Edits to a nanobody against a bacterial MbtH-like protein

The target was an MbtH-like domain-containing protein from bacteria.

Target sequence: MPFDEQEDTSIYKVVLNHEEQYSIWPLERENPLGWRDAGKSGLKQECLEYIKEVWTDMRPLSLRKHMEAISQQQTEA

Starting nanobody (VHH), with both chains numbered sequentially: EVQLVESGGGVVQPGGSLRLSCVASRIDYDLINVAWYRQTPGNQRDWLATIAEGVGTDYADSVKGRFTVSRDNAKNTVYLQMNSLRPEDTALYYCRDILFDYWGQGTLVTVSS

Backbone model:
């Protein structure tokens, strides 16, 4: 009885937004507004493992850029 | 339309703890990728933490080691455990569903001596 695993046999794709935040999405469904394909698809766990490998800094991109700008200003002092 | 609902805010002394909760307005909407933010008057929302189901968590340096984000799958609820609170943690706290950019209305946390 595989019920305990709640196995999901659906095919997903990995998507990302302009903040370089990642999620899974059903392969055949149109992407949510503002999200683009990341180039990975497969079973749920395969997509999550991919996200775990690529999304190692989960800070939104805008924050990362802000922190870089602050760092540059501090080195000029 | 889904809205998120934060709860658990309040007034606490410095060094105290609070646990915030985040739920979706619809019981059938799974909170998979959730981030916590906070906002002080006149400033933009500051990212604090993210939890992504099956992937992991990450935190802003300002709260790392003091705040912990977690998820109770059975209750479809995301928590933010806040320990060792400081006056500068006083803010309106929001949870955000990253996928659809759903936000809550916020829960106020006041840390005052």
């Amino acid at each position: 009885m595989p019920f305990d695993e709640q196995e999901d046999t659906s095919i997903y794709k990995v998507v990302l937004n302009h903040e370089e935040q990642y999620s899974i999405w059903p392969l055949e469904r149109e992407n949510p507004l503002g999200w683009r394909d990341a180039g990975k698809s497969g079973l749920k766990q395969e997509c999550l493992e991919y996200i775990k490998e690529v999304w190692t800094d989960m800070r939104p991109l805008s924050l990362r850029k802000h922190m870089e700008a602050i760092s540059q200003q501090q080195t000029e002092a | 339309e889904v809205q998120l609902v934060e709860s658990g805010g309040g007034v606490v002394q410095p060094g105290g703890s609070l646990r915030l909760s985040c739920v979706a307005s619809r019981i059938d909407y799974d909170l998979i990728n959730v981030a916590w933010y906070r906002q002080t008057p006149g400033n933009q929302r500051d990212w604090l933490a993210t939890i992504a189901e099956g992937v992991g968590t990450d935190y802003a340096d300002s709260v790392k080691g003091r705040f912990t984000v977690s998820r109770d799958n059975a209750k479809n609820t995301v928590y933010l455990q806040m320990n060792s609170l400081r006056p500068e943690d006083t803010a309106l706290y929001y949870c955000r569903d990253i996928l659809f950019d759903y936000w809550g209305q916020g829960t106020l946390v006041t840390v005052s001596s």

All structures were computer models, and every gain, loss or preservation of binding was a prediction rather than a measurement.

The first candidate, p.Gly54Asn + p.Leu99Phe, underperformed the starting design in silico. In the nanobody's CDR2, Gly54 had only grazed target Leu48, while in CDR3, Leu99 had rested against target Trp25 and Trp35 and hydrogen-bonded to Trp35 through its backbone. The variant could not be placed reliably on the target. Either larger side chain might have been a poor fit, and the starting design was kept.

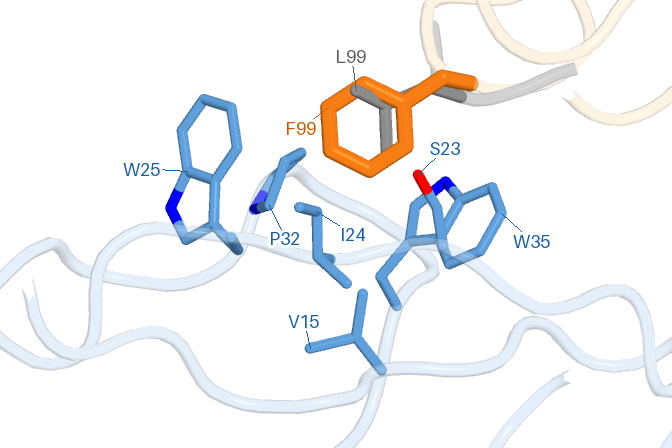
The nanobody's p.Leu99Phe edit near target Trp25, Pro32 and Trp35, with the old side chain gray, the new one orange and target residues blue. Here and below, any dashes link polar atoms that lie close in one sampled model; the text counts only contacts that most of the models share.

With p.Ile32Leu in CDR1, predicted binding was improved, and this candidate became the running best. Neither isoleucine nor leucine made persistent contact with the target, so the contacts did not explain the gain. Moving the side-chain branch away from the backbone may have suited the loop's own shape.

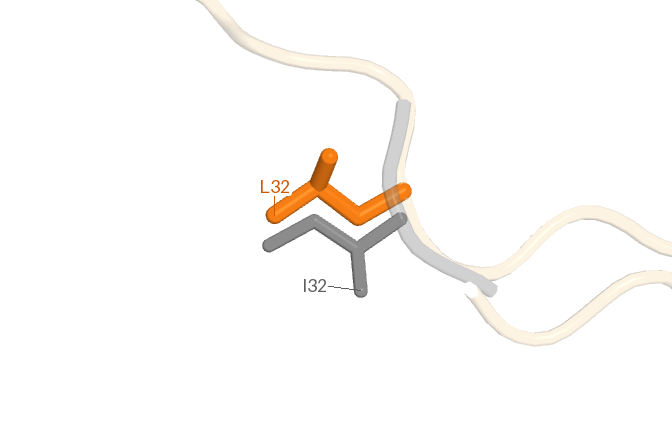
The p.Ile32Leu edit, with no target residue near enough to be drawn.

The CDR3 pair p.Leu99Tyr + p.Phe100Leu had much lower predicted affinity and was dropped. In the running best, both original residues lay against target Trp25 and Pro32, and Leu99 also reached target Trp35. No dependable complex emerged for the variant. A bulky ring at 99, the loss of a ring at 100, or both could have spoiled the fit to this aromatic surface.

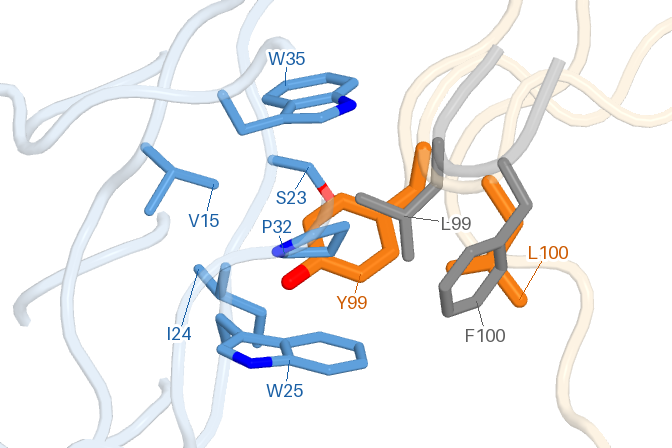
The p.Leu99Tyr and p.Phe100Leu edits beside target Trp25, Pro32 and Trp35.

On its own, p.Leu99Thr reduced predicted binding and was not retained. Threonine is shorter and more polar than leucine, and the model gave it no reliable binding position. In this background, leucine's nonpolar contact with target Trp25, Pro32 and Trp35 was apparently hard to spare.

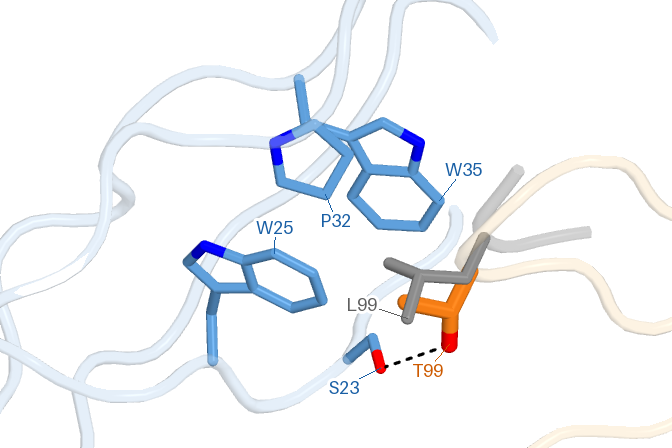
The p.Leu99Thr edit near target Ser23, Trp25, Pro32 and Trp35.

The CDR2 candidate p.Ala52Met outperformed the running best by a large margin in silico and replaced it. Alanine had scarcely reached target Trp55 and Met58, whereas methionine nestled against target Ser23, Ile51 and Trp55. Its long, flexible side chain probably filled a largely hydrophobic space that alanine left empty. Elsewhere, nanobody Val55 gained contact with target Leu48, Leu99 lost contact with target Pro32, and Asn33 moved its hydrogen bond from target Ser23 to the backbone of target Tyr22.

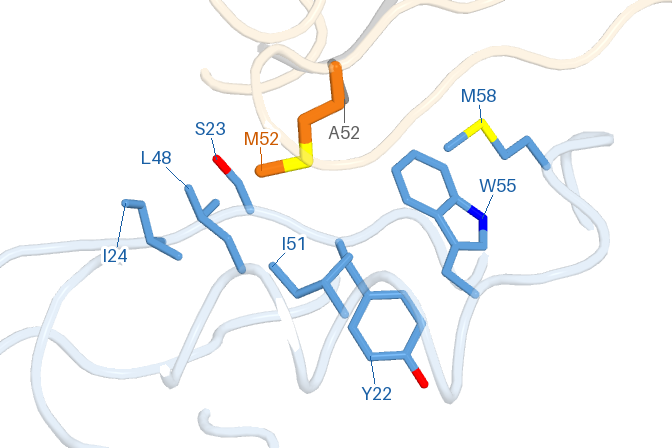
The p.Ala52Met edit among target Ser23, Ile51, Trp55 and Met58.

Predicted affinity was lower for p.Asn33Thr + p.Leu99Ser, which was set aside. In CDR1, Thr33 leaned on target Trp55 but lacked asparagine's hydrogen bond to the target Tyr22 backbone. Ser99 formed a hydrogen bond to target Ser23 while giving up leucine's contacts with target Trp25 and Trp35, and nanobody Phe100 lost touch with target Pro32. The new interactions seemingly did not repay those lost, although neither edit could be blamed individually.

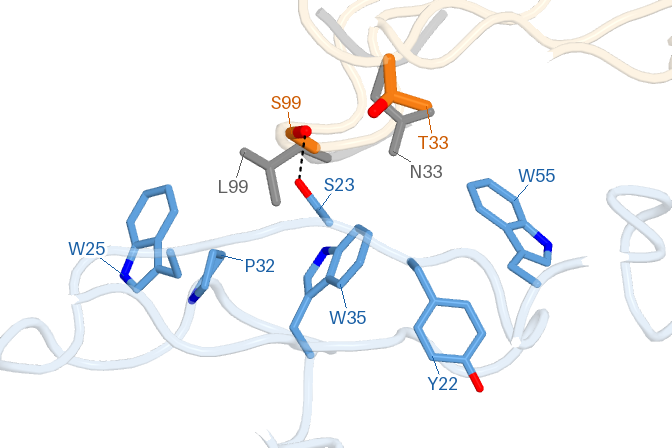
The p.Leu99Ser and p.Asn33Thr edits near target Tyr22, Ser23, Trp25 and Trp55.

The combination p.Thr50Asn + p.Leu99Thr + p.Phe100Ile greatly underperformed in silico and was discarded. Thr50, in CDR2, had touched target Met58, while Leu99 and Phe100 had together covered target Trp25, Pro32 and Trp35. The variant's placement was too uncertain to assign new contacts. Shrinking both CDR3 side chains at once may have left too little surface against the tryptophans.

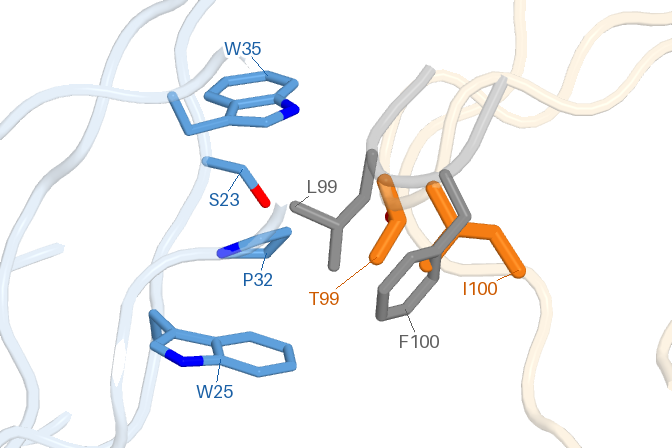
The p.Leu99Thr and p.Phe100Ile edits overlaid on the earlier design's pose, near target Trp25, Pro32 and Trp35.

For p.Gly54Thr + p.Ile98Phe, predicted binding was reduced, leaving the running best in place. Thr54 only brushed target Leu48 and Lys52. In CDR3, Phe98 kept isoleucine's contacts with target Gln21 and Trp35 and added target Trp55, while nanobody Asn33 switched its hydrogen bond from the target Tyr22 backbone to target Ser23. The broader contact did not explain the decline, which might have reflected crowding by the ring or the loss of glycine's flexibility.

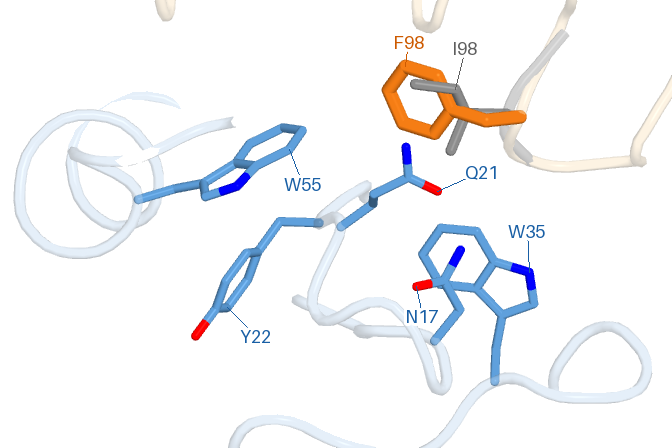
The p.Ile98Phe edit near target Gln21, Trp35 and Trp55.

The candidate p.Gly56Val + p.Arg96Ile sharply reduced predicted binding and was not kept. Gly56 in CDR2 and Arg96 in CDR3 had made only glancing contact with target Met58 and Gln21, respectively, yet the variant yielded no trustworthy complex. Such marginal contacts hardly accounted for the loss. Glycine permits backbone shapes that branched valine resists, so distortion of CDR2 was one possibility.

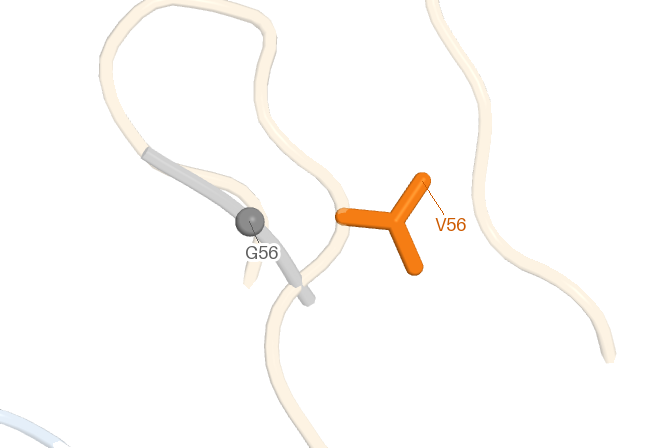
The p.Gly56Val edit overlaid on the earlier design's pose, with no target residue within drawing range.

With p.Tyr29Phe + p.Arg96Gly + p.Leu99Thr, predicted affinity was higher, and all three edits entered the running best. CDR1 position 29 had no lasting target contact before or after, and Gly96 gave up arginine's faint contact with target Gln21. Thr99 lost leucine's interactions with target Trp35 but stayed against target Trp25, and both touched and hydrogen-bonded to target Ser23. Nanobody Phe100 lost target Pro32. Threonine's hydroxyl and methyl groups plausibly suited a site bordered by a serine and a tryptophan. Because the same edit had been unfavorable alone, its value probably depended on Met52 or the accompanying edits, and no single edit could be credited.

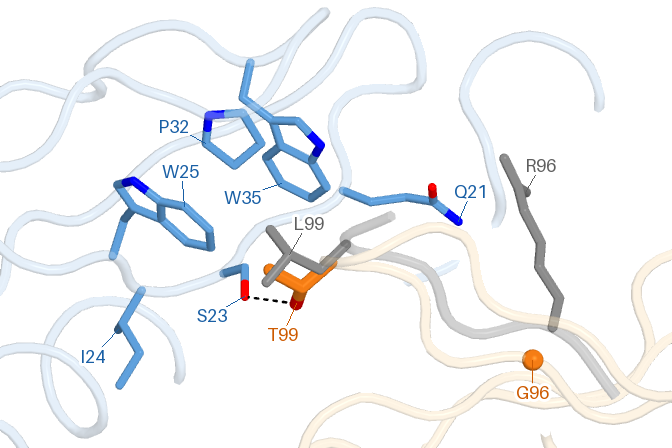
The p.Leu99Thr and p.Arg96Gly edits near target Gln21, Ser23, Trp25 and Trp35.

The single edit p.Gly56Asp gave far lower predicted affinity and was rejected. Like glycine, aspartate only skimmed target Met58, but the nanobody shifted on the target and its Met52 lost contact with target Trp55. A side chain here appeared to disturb the seating of CDR2.

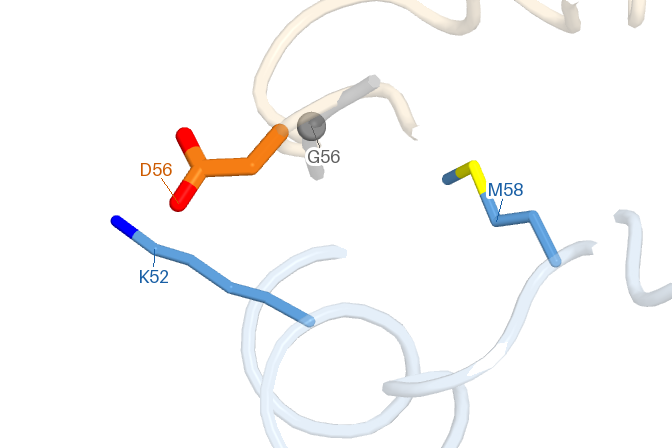
The p.Gly56Asp edit near target Lys52 and Met58.

Predicted binding was greatly reduced by p.Gly56Glu, so glycine remained. The longer acidic side chain left the complex without a well-defined arrangement. Since uncharged valine had also featured in a large loss, a need for glycine's small size or backbone freedom fitted the results better than charge alone.

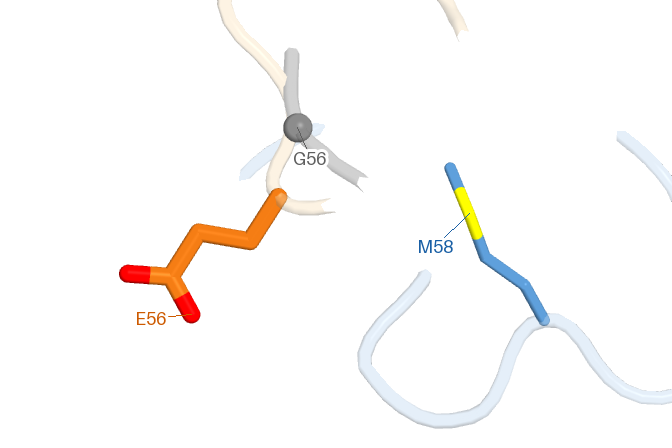
The p.Gly56Glu edit beside target Met58.

The CDR2 pair p.Met52Phe + p.Asp58Arg underperformed severely in silico and was not carried forward. Met52 had fitted against target Ser23, Ile51 and Trp55. Asp58 had lain against target Met58 and hydrogen-bonded to its backbone, despite the nearby like charge of target Asp57. Arginine might have relieved that repulsion, but no credible binding position was found. A rigid ring may have fitted poorly at 52, or the backbone hydrogen bond may have mattered more than the charge.

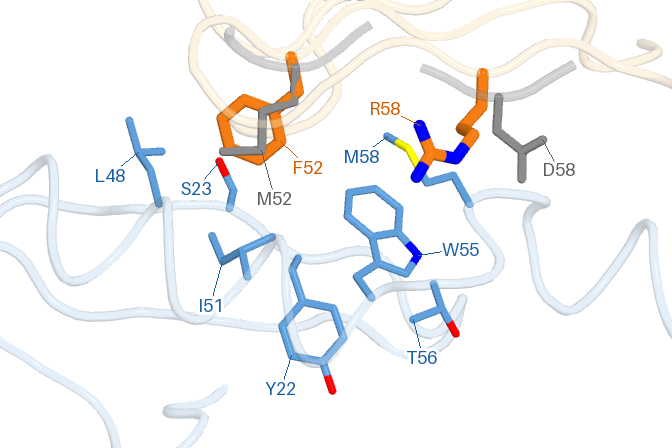
The p.Met52Phe and p.Asp58Arg edits near target Ser23, Ile51, Trp55 and Met58.

After p.Ile98Leu, predicted binding was essentially unchanged, and the running best kept isoleucine. Leucine retained contact with target Gln21 but not target Trp35, while nanobody Thr99 gained a backbone hydrogen bond to that tryptophan. The two effects may have roughly cancelled.

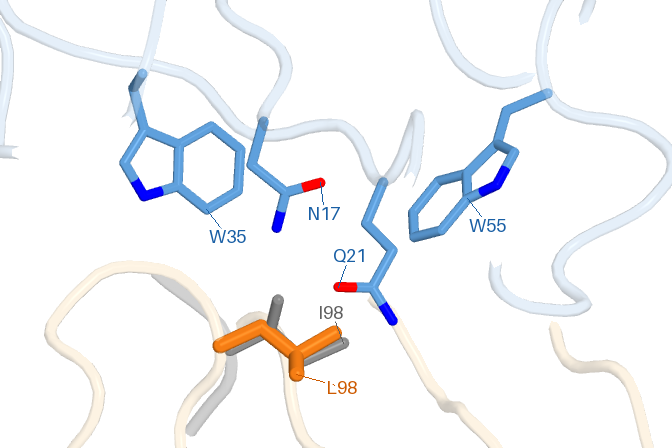
The p.Ile98Leu edit near target Gln21, Trp35 and Trp55.

Predicted affinity was much lower with p.Thr50Ala + p.Gly54Ala + p.Val55Gln, and none of these CDR2 edits was adopted. Thr50 had contacted target Met58, Gly54 had lain at the fringe of target Leu48 and Lys52, and Val55 had sat against the target helix bearing Leu48, Ile51 and Lys52. The variant could not be positioned with any certainty. Polar glutamine was plausibly a poor partner for that mostly nonpolar surface, though either alanine could have contributed.

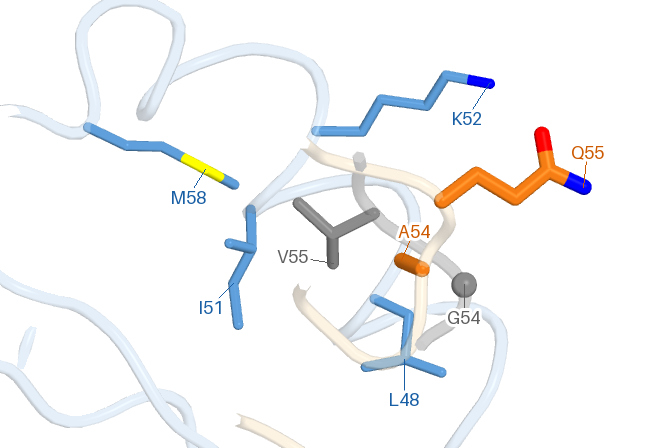
The p.Val55Gln and p.Gly54Ala edits overlaid on the earlier design's pose, near target Leu48, Ile51 and Lys52.

The candidate p.Thr50Asn + p.Phe100Trp outperformed the running best in silico and took its place. Asn50 preserved threonine's contact with target Met58. Trp100 stayed against target Trp25 and also reached target Arg29, perhaps because its larger ring offered a broad face to both the aromatic and the arginine side chain. The edits were not tested separately, but the result showed that Asn50, earlier part of a large predicted loss, could be accommodated.

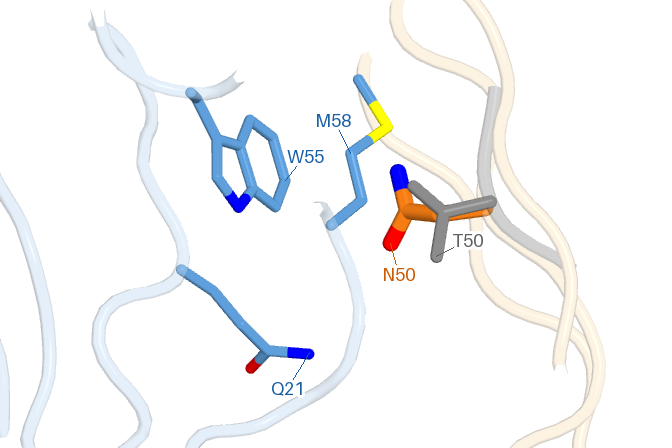
The p.Thr50Asn edit near target Gln21, Trp55 and Met58.

That candidate was the best overall, with a confidently modelled interface and predicted binding far improved over the start. It carried p.Tyr29Phe + p.Ile32Leu + p.Thr50Asn + p.Ala52Met + p.Arg96Gly + p.Leu99Thr + p.Phe100Trp.

Final sequence: EVQLVESGGGVVQPGGSLRLSCVASRIDFDLLNVAWYRQTPGNQRDWLANIMEGVGTDYADSVKGRFTVSRDNAKNTVYLQMNSLRPEDTALYYCGDITWDYWGQGTLVTVSS

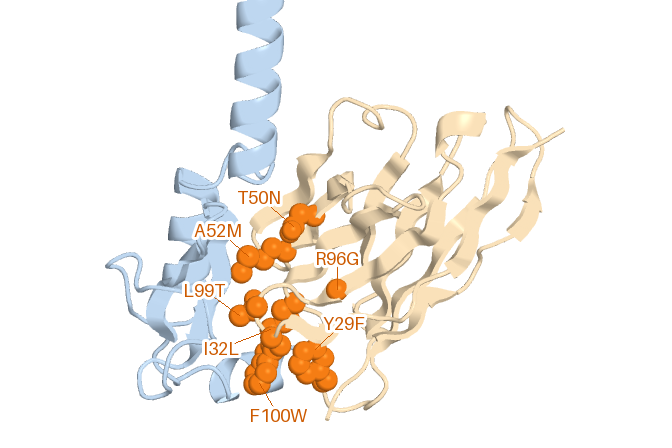
The whole final complex, with the target pale blue, the nanobody pale orange and side chains that differ from the start as orange spheres.

The predictions favored a long, flexible, nonpolar side chain at nanobody position 52, reaching target Ser23, Ile51 and Trp55; methionine there gave the largest gain from a lone edit. The favored design also set a compact hydrophobic Val55 against target Leu48, Ile51 and Lys52. Around target Met58 it placed Asn50, the hydrogen-bonding Asp58 and framework Trp47, which extended over target Arg59, Pro60 and Leu63. Framework Asp61 formed a salt bridge with target Arg59, and the amide-bearing Asn33 hydrogen-bonded to target Ser23 and the Tyr22 backbone.

In CDR3, the models favored an aliphatic residue at 98 beside target Gln21 and a large aromatic at 100 against target Trp25 and Arg29. Position 99 suited leucine initially, and threonine only alongside other edits. The clearest change to avoid was replacing nanobody Gly56. The predictions also disfavored candidates that replaced Gly54, put a ring at 98 or 99, removed the ring at 100, made 55 polar, or paired Phe52 with Arg58, although each of those warnings came from edits made in combination.